A methionine at the start of a short helix marked the site addressed on this target, a PepSY-like domain-containing protein from Rikenellaceae. An alanine-rich helix and two loops completed the surface, which was met by a 92-residue minibinder.

Target sequence: MKKLFLFLAGTAMVAAVNAAPQKVDFDKLPKNSQEFIQKNFPKEKVKTVEMDREASWDKYTVFFNSGSQVSFEGGSGDCSQIIMENGSVPMTAIPAKIKAYVAGNYANQKIVMIQTTADGFKVGLSDKTTLEFDKEGDFTQATK

Starting binder: STIKDFIRLILQSEDWDDMIDAAKEYKSYGKKNGISLKDALARMVADDDDDDDDDDGGLNVANIKRFIKRNYPDVEEENLEAYANFIIKKVQ

Backbone model:
């Protein structure tokens, strides 16, 4: 099933490039993105890799057979998001200050999502608590 | 010993599920067998320190990190504070 953006009717033509994400081979990822997957997710099996071409070419998402996914900025190759379907974000994929804070303050929860934001990081816990951290990795707030 | 096995299992973990499961198992074992994990850890950390029981048996993050660095030198530096925080929280 194709996912198309339905409104493009104004004076602009819909470009030949579809708004839907495109499947690409794993070896099309930036090299550091490939290394990030190999280092942090050695037991996961890559199912598909998608490149998002909406307003920017700068985003790849790796989907694993498990249903977990990892996103990267296309330009830098830096990881921008990890979403775990089952289990937790690997310890090696989490900044040191963030994992220390969660280990001490939320020791019965596991990290199931981490996202880089313009202002730092968002971290999702297994009880649906969201933690926010600044760019230095210091805790700023928690929300449910 | 039970506390040494607990520490080893935590430090070998690569994800939170393994750490949480280990803590649950060893806490249950300690209750069943009348073992205070807190007291066992405090003694082990104090025995490792070359000062003759100068430590009041108090557990803190700094003492646990020093114990880990001395006895488990292969542990990644970036994980030391997380492991110490977790261990101290779980033996309480």
């Amino acid at each position: 099933m194709k996912k198309l953006f339905l409104f493009l009717a104004g004076t602009a033509m819909v470009a030949a490039v579809n708004a839907a994400p495109q499947k690409v081979d794993f070896d099309k990822l930036p090299k550091n993105s490939q290394e990030f997957i190999q280092k942090n997710f050695p037991k996961e099996k890559v199912k598909t890799v998608e490149m998002d071409r909406e307003a920017s070419w700068d985003k790849y998402t790796v989907f694993f057979n498990s249903g977990s996914q990892v996103s990267f900025e296309g330009g830098s190759g830096d990881c921008s998001q990890i979403i775990m379907e089952n289990g937790s974000v690997p310890m090696t994929a989490i900044p040191a200050k963030i994992k220390a804070y969660v280990a001490g303050n939320y020791a019965n929860q596991k990290i199931v999502m981490i996202q880089t934001t313009a202002d730092g990081f968002k971290v999702g816990l297994s009880d649906k608590t969201t933690l926010e951290f600044d760019k230095e990795g210091d805790f700023t707030q928690a929300t449910k | 010993s039970t506390i040494k096995d607990f520490i080893r299992l935590i430090l070998q973990s690569e994800d939170w599920d393994d750490m949480i499961d280990a803590a649950k198992e060893y806490k249950s074992y300690g209750k069943k067998n009348g073992i205070s994990l807190k007291d066992a850890l405090a003694r082990m950390v104090a025995d490792d320190d070359d000062d003759d029981d100068d430590d009041d048996g108090g557990l803190n993050v700094a003492n646990i990190k020093r114990f880990i660095k001395r006895n488990y030198p292969d542990v990644e530096e970036e994980n030391l504070e997380a492991y110490a925080n977790f261990i101290i929280k779980k033996v309480q």

All structures and outcomes described here were computed, and none was confirmed by experiment.

In the starting model, binder helix 2 and the preceding loop lay against target S88, M91 and K110, while helix 5 ran along target K99 to N108. Each mutant was made from, and compared with, the best design at that point, termed the parent.

## Mutant 1

Binder E14→D altered a loop residue whose backbone hydrogen-bonded to that of target M91. W16→F altered a helix 2 residue that lay among target S88, M91, I94, K99, V102, A103, K110 and I111. The binder's predicted hold on the target was stronger, and this mutant became the parent.

D14 kept the backbone bond, and F16 retained the tryptophan's partners except S88 and I94. Binder D17 gained a backbone hydrogen bond to S88, and binder N79 and Y83 settled against M91. The smaller ring may have let helix 5 approach more closely, although neither replacement was tested alone.

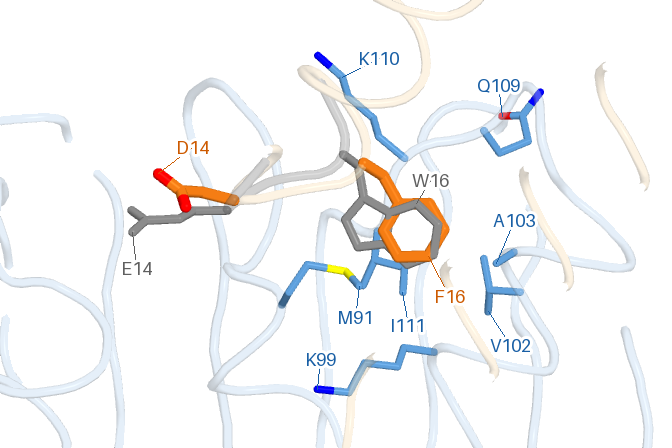
W16→F and E14→D (old side chains gray, new ones orange), with target M91, V102, A103 and I111 in blue. The close-ups each come from a single predicted structure, whose polar contacts are dashed; a bond that most other predictions lack is treated as absent in the text.

## Mutant 2

F86→N and K90→R changed two helix 5 residues that rested on target A107; the lysine also hydrogen-bonded to the A107 backbone and to N108. Predicted affinity was severely compromised. No reliable complex emerged, possibly because a polar amide could not cover the alanine as the phenyl ring had.

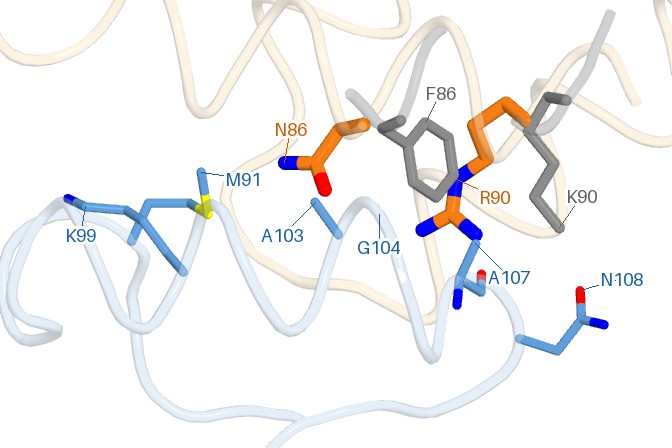
K90→R and F86→N, laid onto the parent's pose near target A103, A107 and N108.

## Mutant 3

D17→E, A82→L, Y83→R and F86→M were combined. Binder D17 had bonded to target S88 and formed a salt bridge with K110. On helix 5, A82 had touched target K99 and A100, Y83 had touched M91, and F86 had touched A107. Modelled binding was greatly impaired, and the binder could not be placed with confidence. Loss of the aromatic rings was one plausible cause.

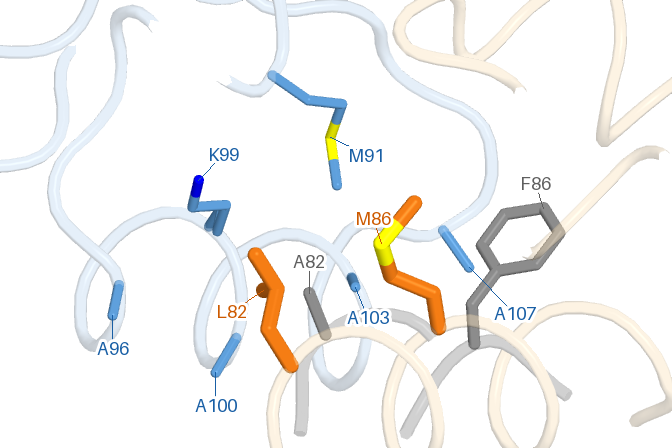
A82→L and F86→M, laid onto the parent's pose near target K99, A100 and A107.

## Mutant 4

This mutant carried D15→N, G30→L, D47→E and K90→Q. Binder loop residue D15 had leaned on target S88 and K90 had bonded to target A107 and N108, whereas G30 (helix 2) and D47 (helix 3) had no persistent contact. The predicted hold was essentially unchanged, and the parent was retained.

N15 still met S88, but Q90 only grazed A107, and binder A82 lost target A100. The lysine's hydrogen bonds therefore appeared dispensable, at least in this combination.

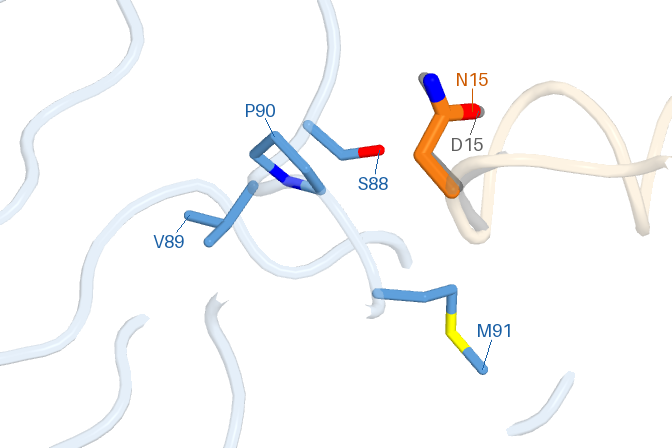
D15→N beside target S88, V89, P90 and M91.

## Mutant 5

F86→W enlarged the binder ring that lay on target A107. Expected affinity fell sharply, and no dependable pose was found. The flat patch around target A103, G104 and A107 probably left too little room beneath helix 5 for an indole.

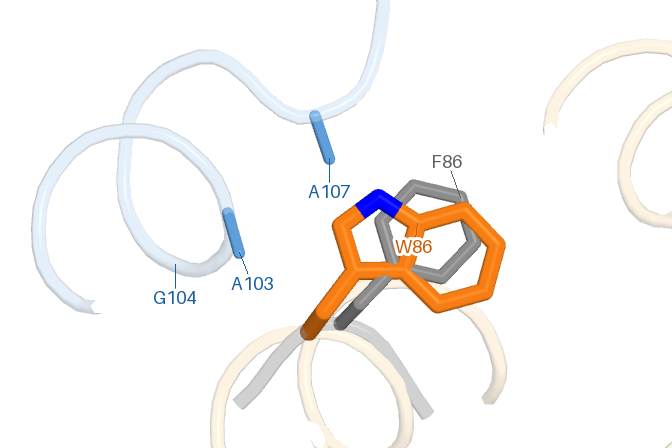
F86→W, superposed on the parent's pose near target A103, G104 and A107.

## Mutant 6

D14→Q changed the binder loop residue bonded to the target M91 backbone, and A82→G removed the methyl group facing target K99 and A100. Binding was predicted to be severely impaired, with no convincing complex. Glycine may have cost both packing and helix stability, but its effect was not separated from that of the glutamine.

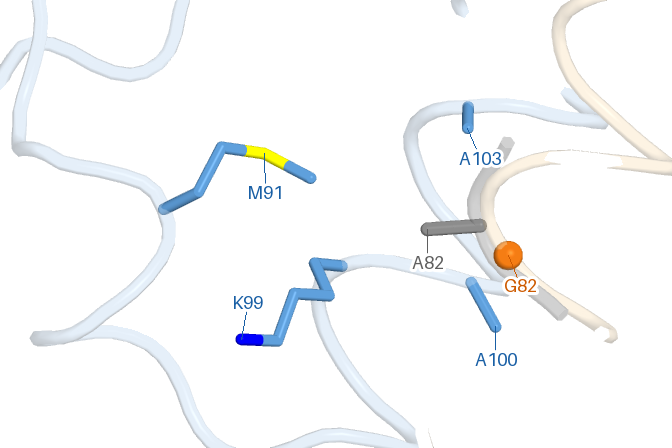
A82→G, superposed on the parent's pose near target K99 and A100.

## Mutant 7

D15→F and D17→S replaced the aspartates flanking binder F16. Both had contacted target S88, and D17 had paired with target K110. The modelled hold was far weaker, and the binding geometry was unresolved. Serine could not supply the salt bridge and phenylalanine may have crowded the target loop, so either could have contributed.

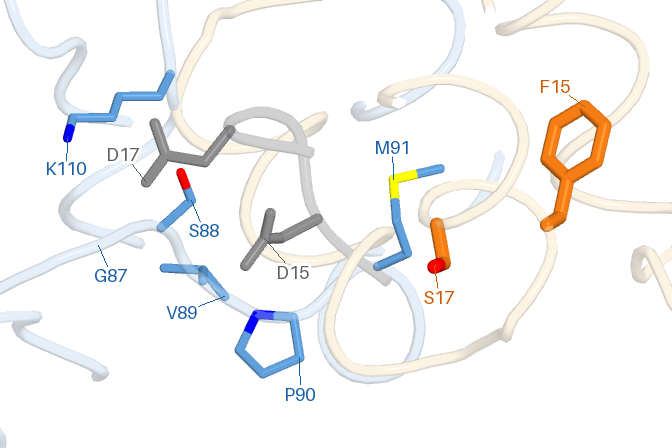
D15→F and D17→S, laid onto the parent's pose near target S88 and K110.

## Mutant 8

D14→H, A82→E, K89→R and K90→E were introduced together. The original binder residues had engaged, respectively, the target M91 backbone, K99 and A100, A107, and both A107 and N108. Computed affinity was heavily compromised, and no trustworthy pose remained. Burial of a carboxylate at position 82 was one of several possible explanations.

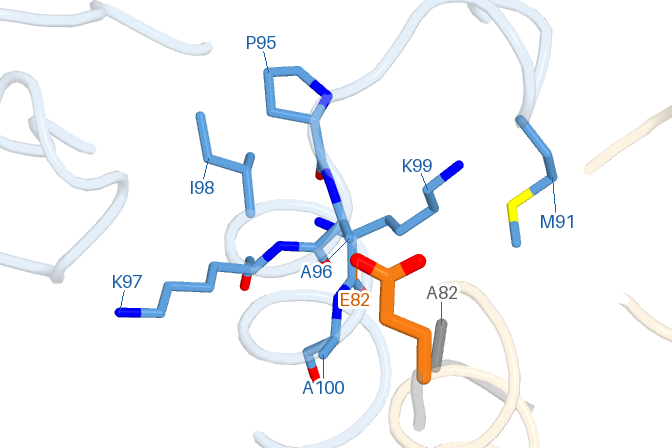
A82→E, overlaid on the parent's pose near target A96, K99 and A100.

## Mutant 9

A82→V added a branched side chain where the binder alanine met target K99 and A100. Predicted binding was roughly preserved, and the replacement was not carried forward. V82 kept both contacts; binder E78 gained packing against K99, while N79 lost target M91. The position seemed to accept a slightly larger nonpolar group without benefit.

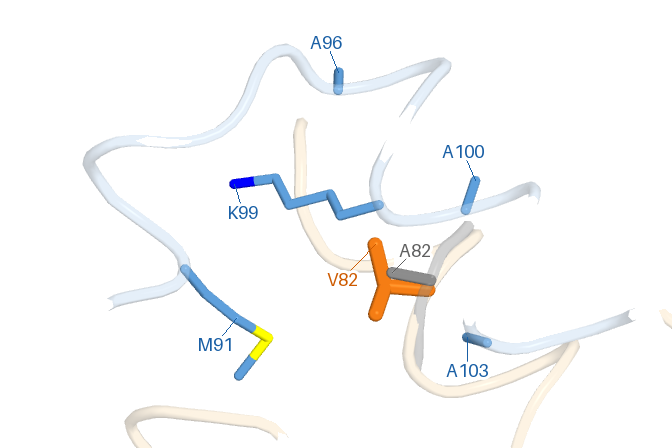
A82→V against target K99 and A100.

## Mutant 10

D15→S changed a binder contact with target S88, and F16→D replaced the ring enclosed by target M91, K99, V102, A103, K110 and I111. The binder's expected hold was much weaker, and its placement became uncertain. A charge in this largely nonpolar pocket was the likelier cause, though the serine may have contributed.

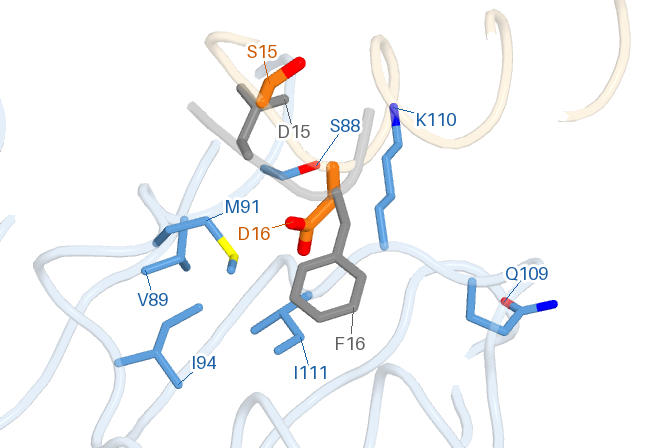
F16→D and D15→S, laid onto the parent's pose near target S88, M91 and I111.

## Mutant 11

F86→M, at the binder ring covering target A107, was now made alone. Predicted affinity dropped steeply, with no well-defined complex. Since flexible methionine and bulky tryptophan both fared poorly, the position appeared to need the size and shape of phenylalanine as well as its hydrophobicity.

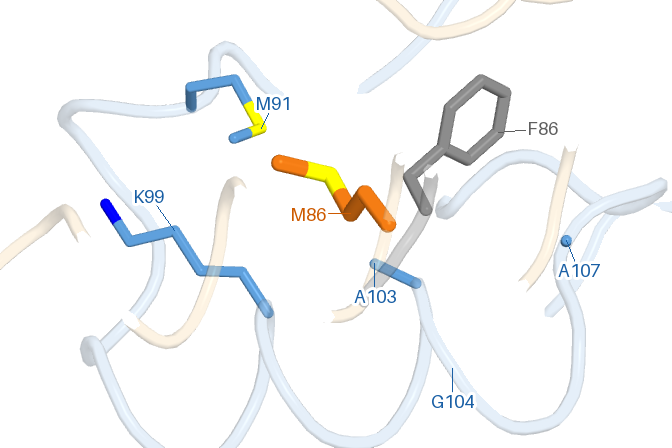
F86→M, overlaid on the parent's pose near target A103, G104 and A107.

## Mutant 12

Y83→R, also made alone, removed the helix 5 ring that lay against target M91. Computed binding was greatly impaired, and no reliable arrangement was obtained. Aromatic rings pack well against methionine, and a charged side chain was probably a poor substitute. Either this replacement or F86→M could have accounted for mutant 3.

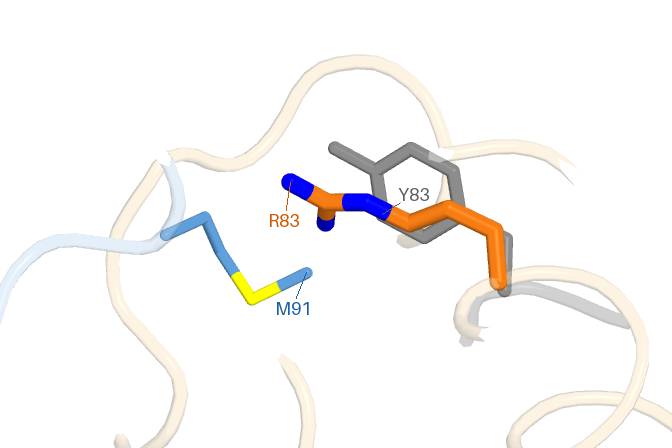
Y83→R, superposed on the parent's pose beside target M91.

## Mutant 13

N85→A shortened a helix 5 residue that hydrogen-bonded to the target A100 backbone and touched A103 and G104. The predicted hold was stronger, and this mutant became the parent.

A85 only brushed those residues, so the contacts did not explain the gain. Alanine favors helices more than asparagine does, and may also have avoided the cost of desolvating an amide.

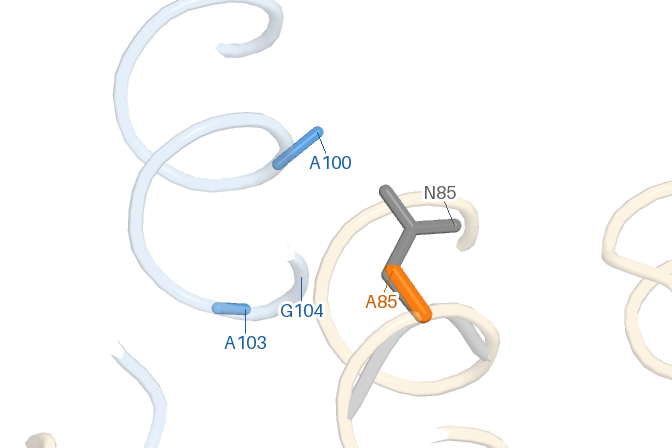
N85→A opposite target A100, A103 and G104.

## Mutant 14

M19→W enlarged a helix 2 residue resting on target M91, and K90→N shortened the binder lysine bonded to target A107 and N108. Modelled affinity was severely compromised.

W19 still met M91, as did binder D14 through new packing, but N90 scarcely reached A107. Binder F16 lost target K99 and V102, and binder I20 lost N108. Because mutant 4 had tolerated loss of the lysine's bonds, the tryptophan may have been chiefly responsible, wedging F16 partly out of its pocket.

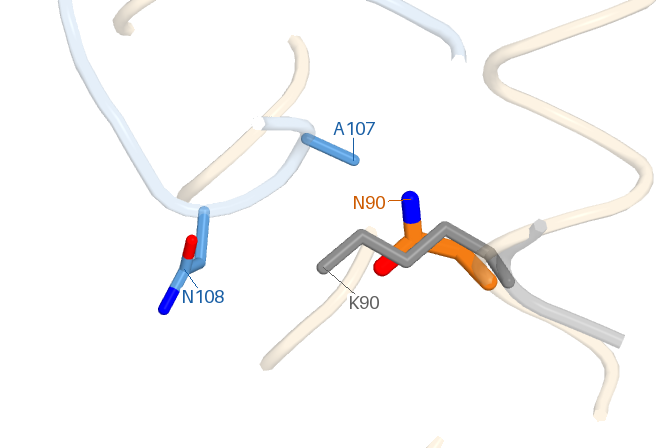
K90→N beside target A107 and N108.

## Mutant 15

D15→A, M19→L, E78→Q and K90→R were combined. Binder D15 had skimmed target S88 to M91, M19 had rested on M91, E78 (helix 5) had formed a salt bridge with K99, and K90 had bonded to A107 and N108. Binding was predicted to be far poorer. Without a credible pose, the loss could not be assigned to any one replacement.

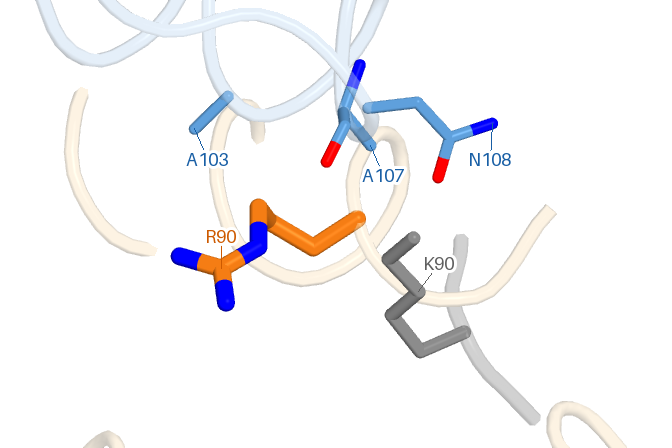
K90→R, laid onto the parent's pose near target A103, A107 and N108.

## Mutant 16

F16→H exchanged the binder ring in the pocket lined by target M91, V102, A103 and I111. The computed hold was far weaker, and no position on the target was clearly preferred. As with aspartate, polarity probably suited this pocket less well than the larger nonpolar surface of phenylalanine or tryptophan.

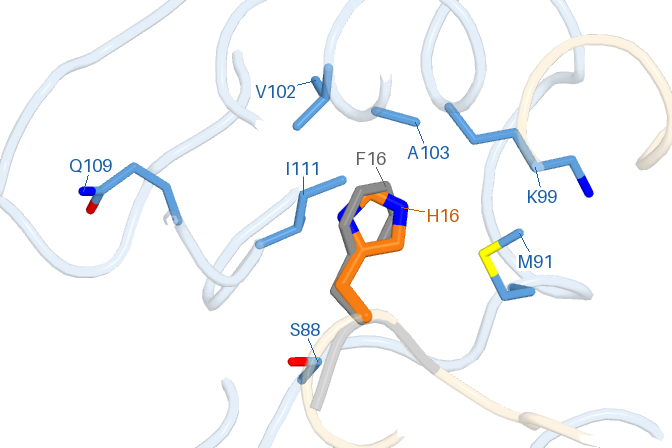
F16→H, overlaid on the parent's pose near target M91, V102, A103 and I111.

## Mutant 17

M44→L (helix 3), R66→K (helix 4), and G58→K and E76→D (both in loops) changed binder residues with no lasting target contact. Predicted affinity improved, and all four replacements were kept.

D76 lightly touched target T92, the other three still made no stable contact, and binder E78 lost its salt bridge with target K99. These contacts did not account for the gain, which may have arisen indirectly through the binder's fold.

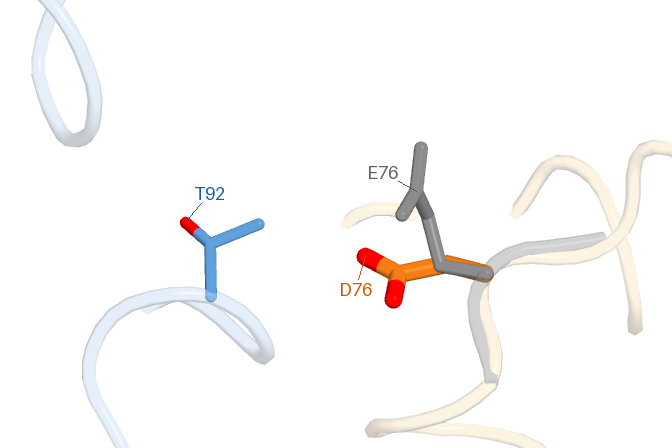
E76→D beside target T92.

## Final design and target preferences

Mutant 17 was the best design overall, with predicted binding far better than that of the starting binder. It carried E14→D, W16→F, M44→L, G58→K, R66→K, E76→D and N85→A.

Final binder: STIKDFIRLILQSDDFDDMIDAAKEYKSYGKKNGISLKDALARLVADDDDDDDDDDGKLNVANIKKFIKRNYPDVDEENLEAYAAFIIKKVQ

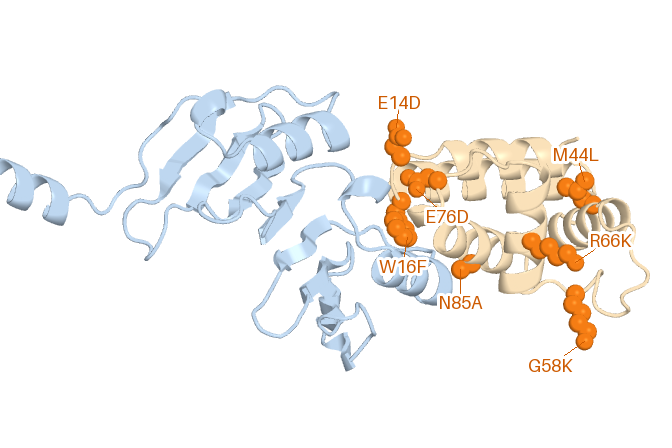
The final complex, with the target pale blue, the binder pale orange and side chains that differ from the start as orange spheres.

The predictions favored an interface carried by three binder aromatics: F16 in the pocket between target M91, V102, A103 and I111, Y83 against M91, and F86 over A103 and A107. Small nonpolar side chains suited the positions facing the target helix, with alanine or valine at 82 and alanine at 85. Around this core, binder D14 bonded to the M91 backbone, M19 lay against M91, D17 engaged target S88 and K110, and N79 bonded to target K99, although their individual contributions were not isolated. The polar contacts of binder E78 and K90 appeared less important.

The predictions argued most clearly against polar or charged replacements at 16, arginine at 83, and every tested departure from phenylalanine at 86. Glycine, leucine or glutamate at 82, tryptophan or leucine at 19, and replacement of D17 were also disfavored, but only on the evidence of mutants that carried other changes.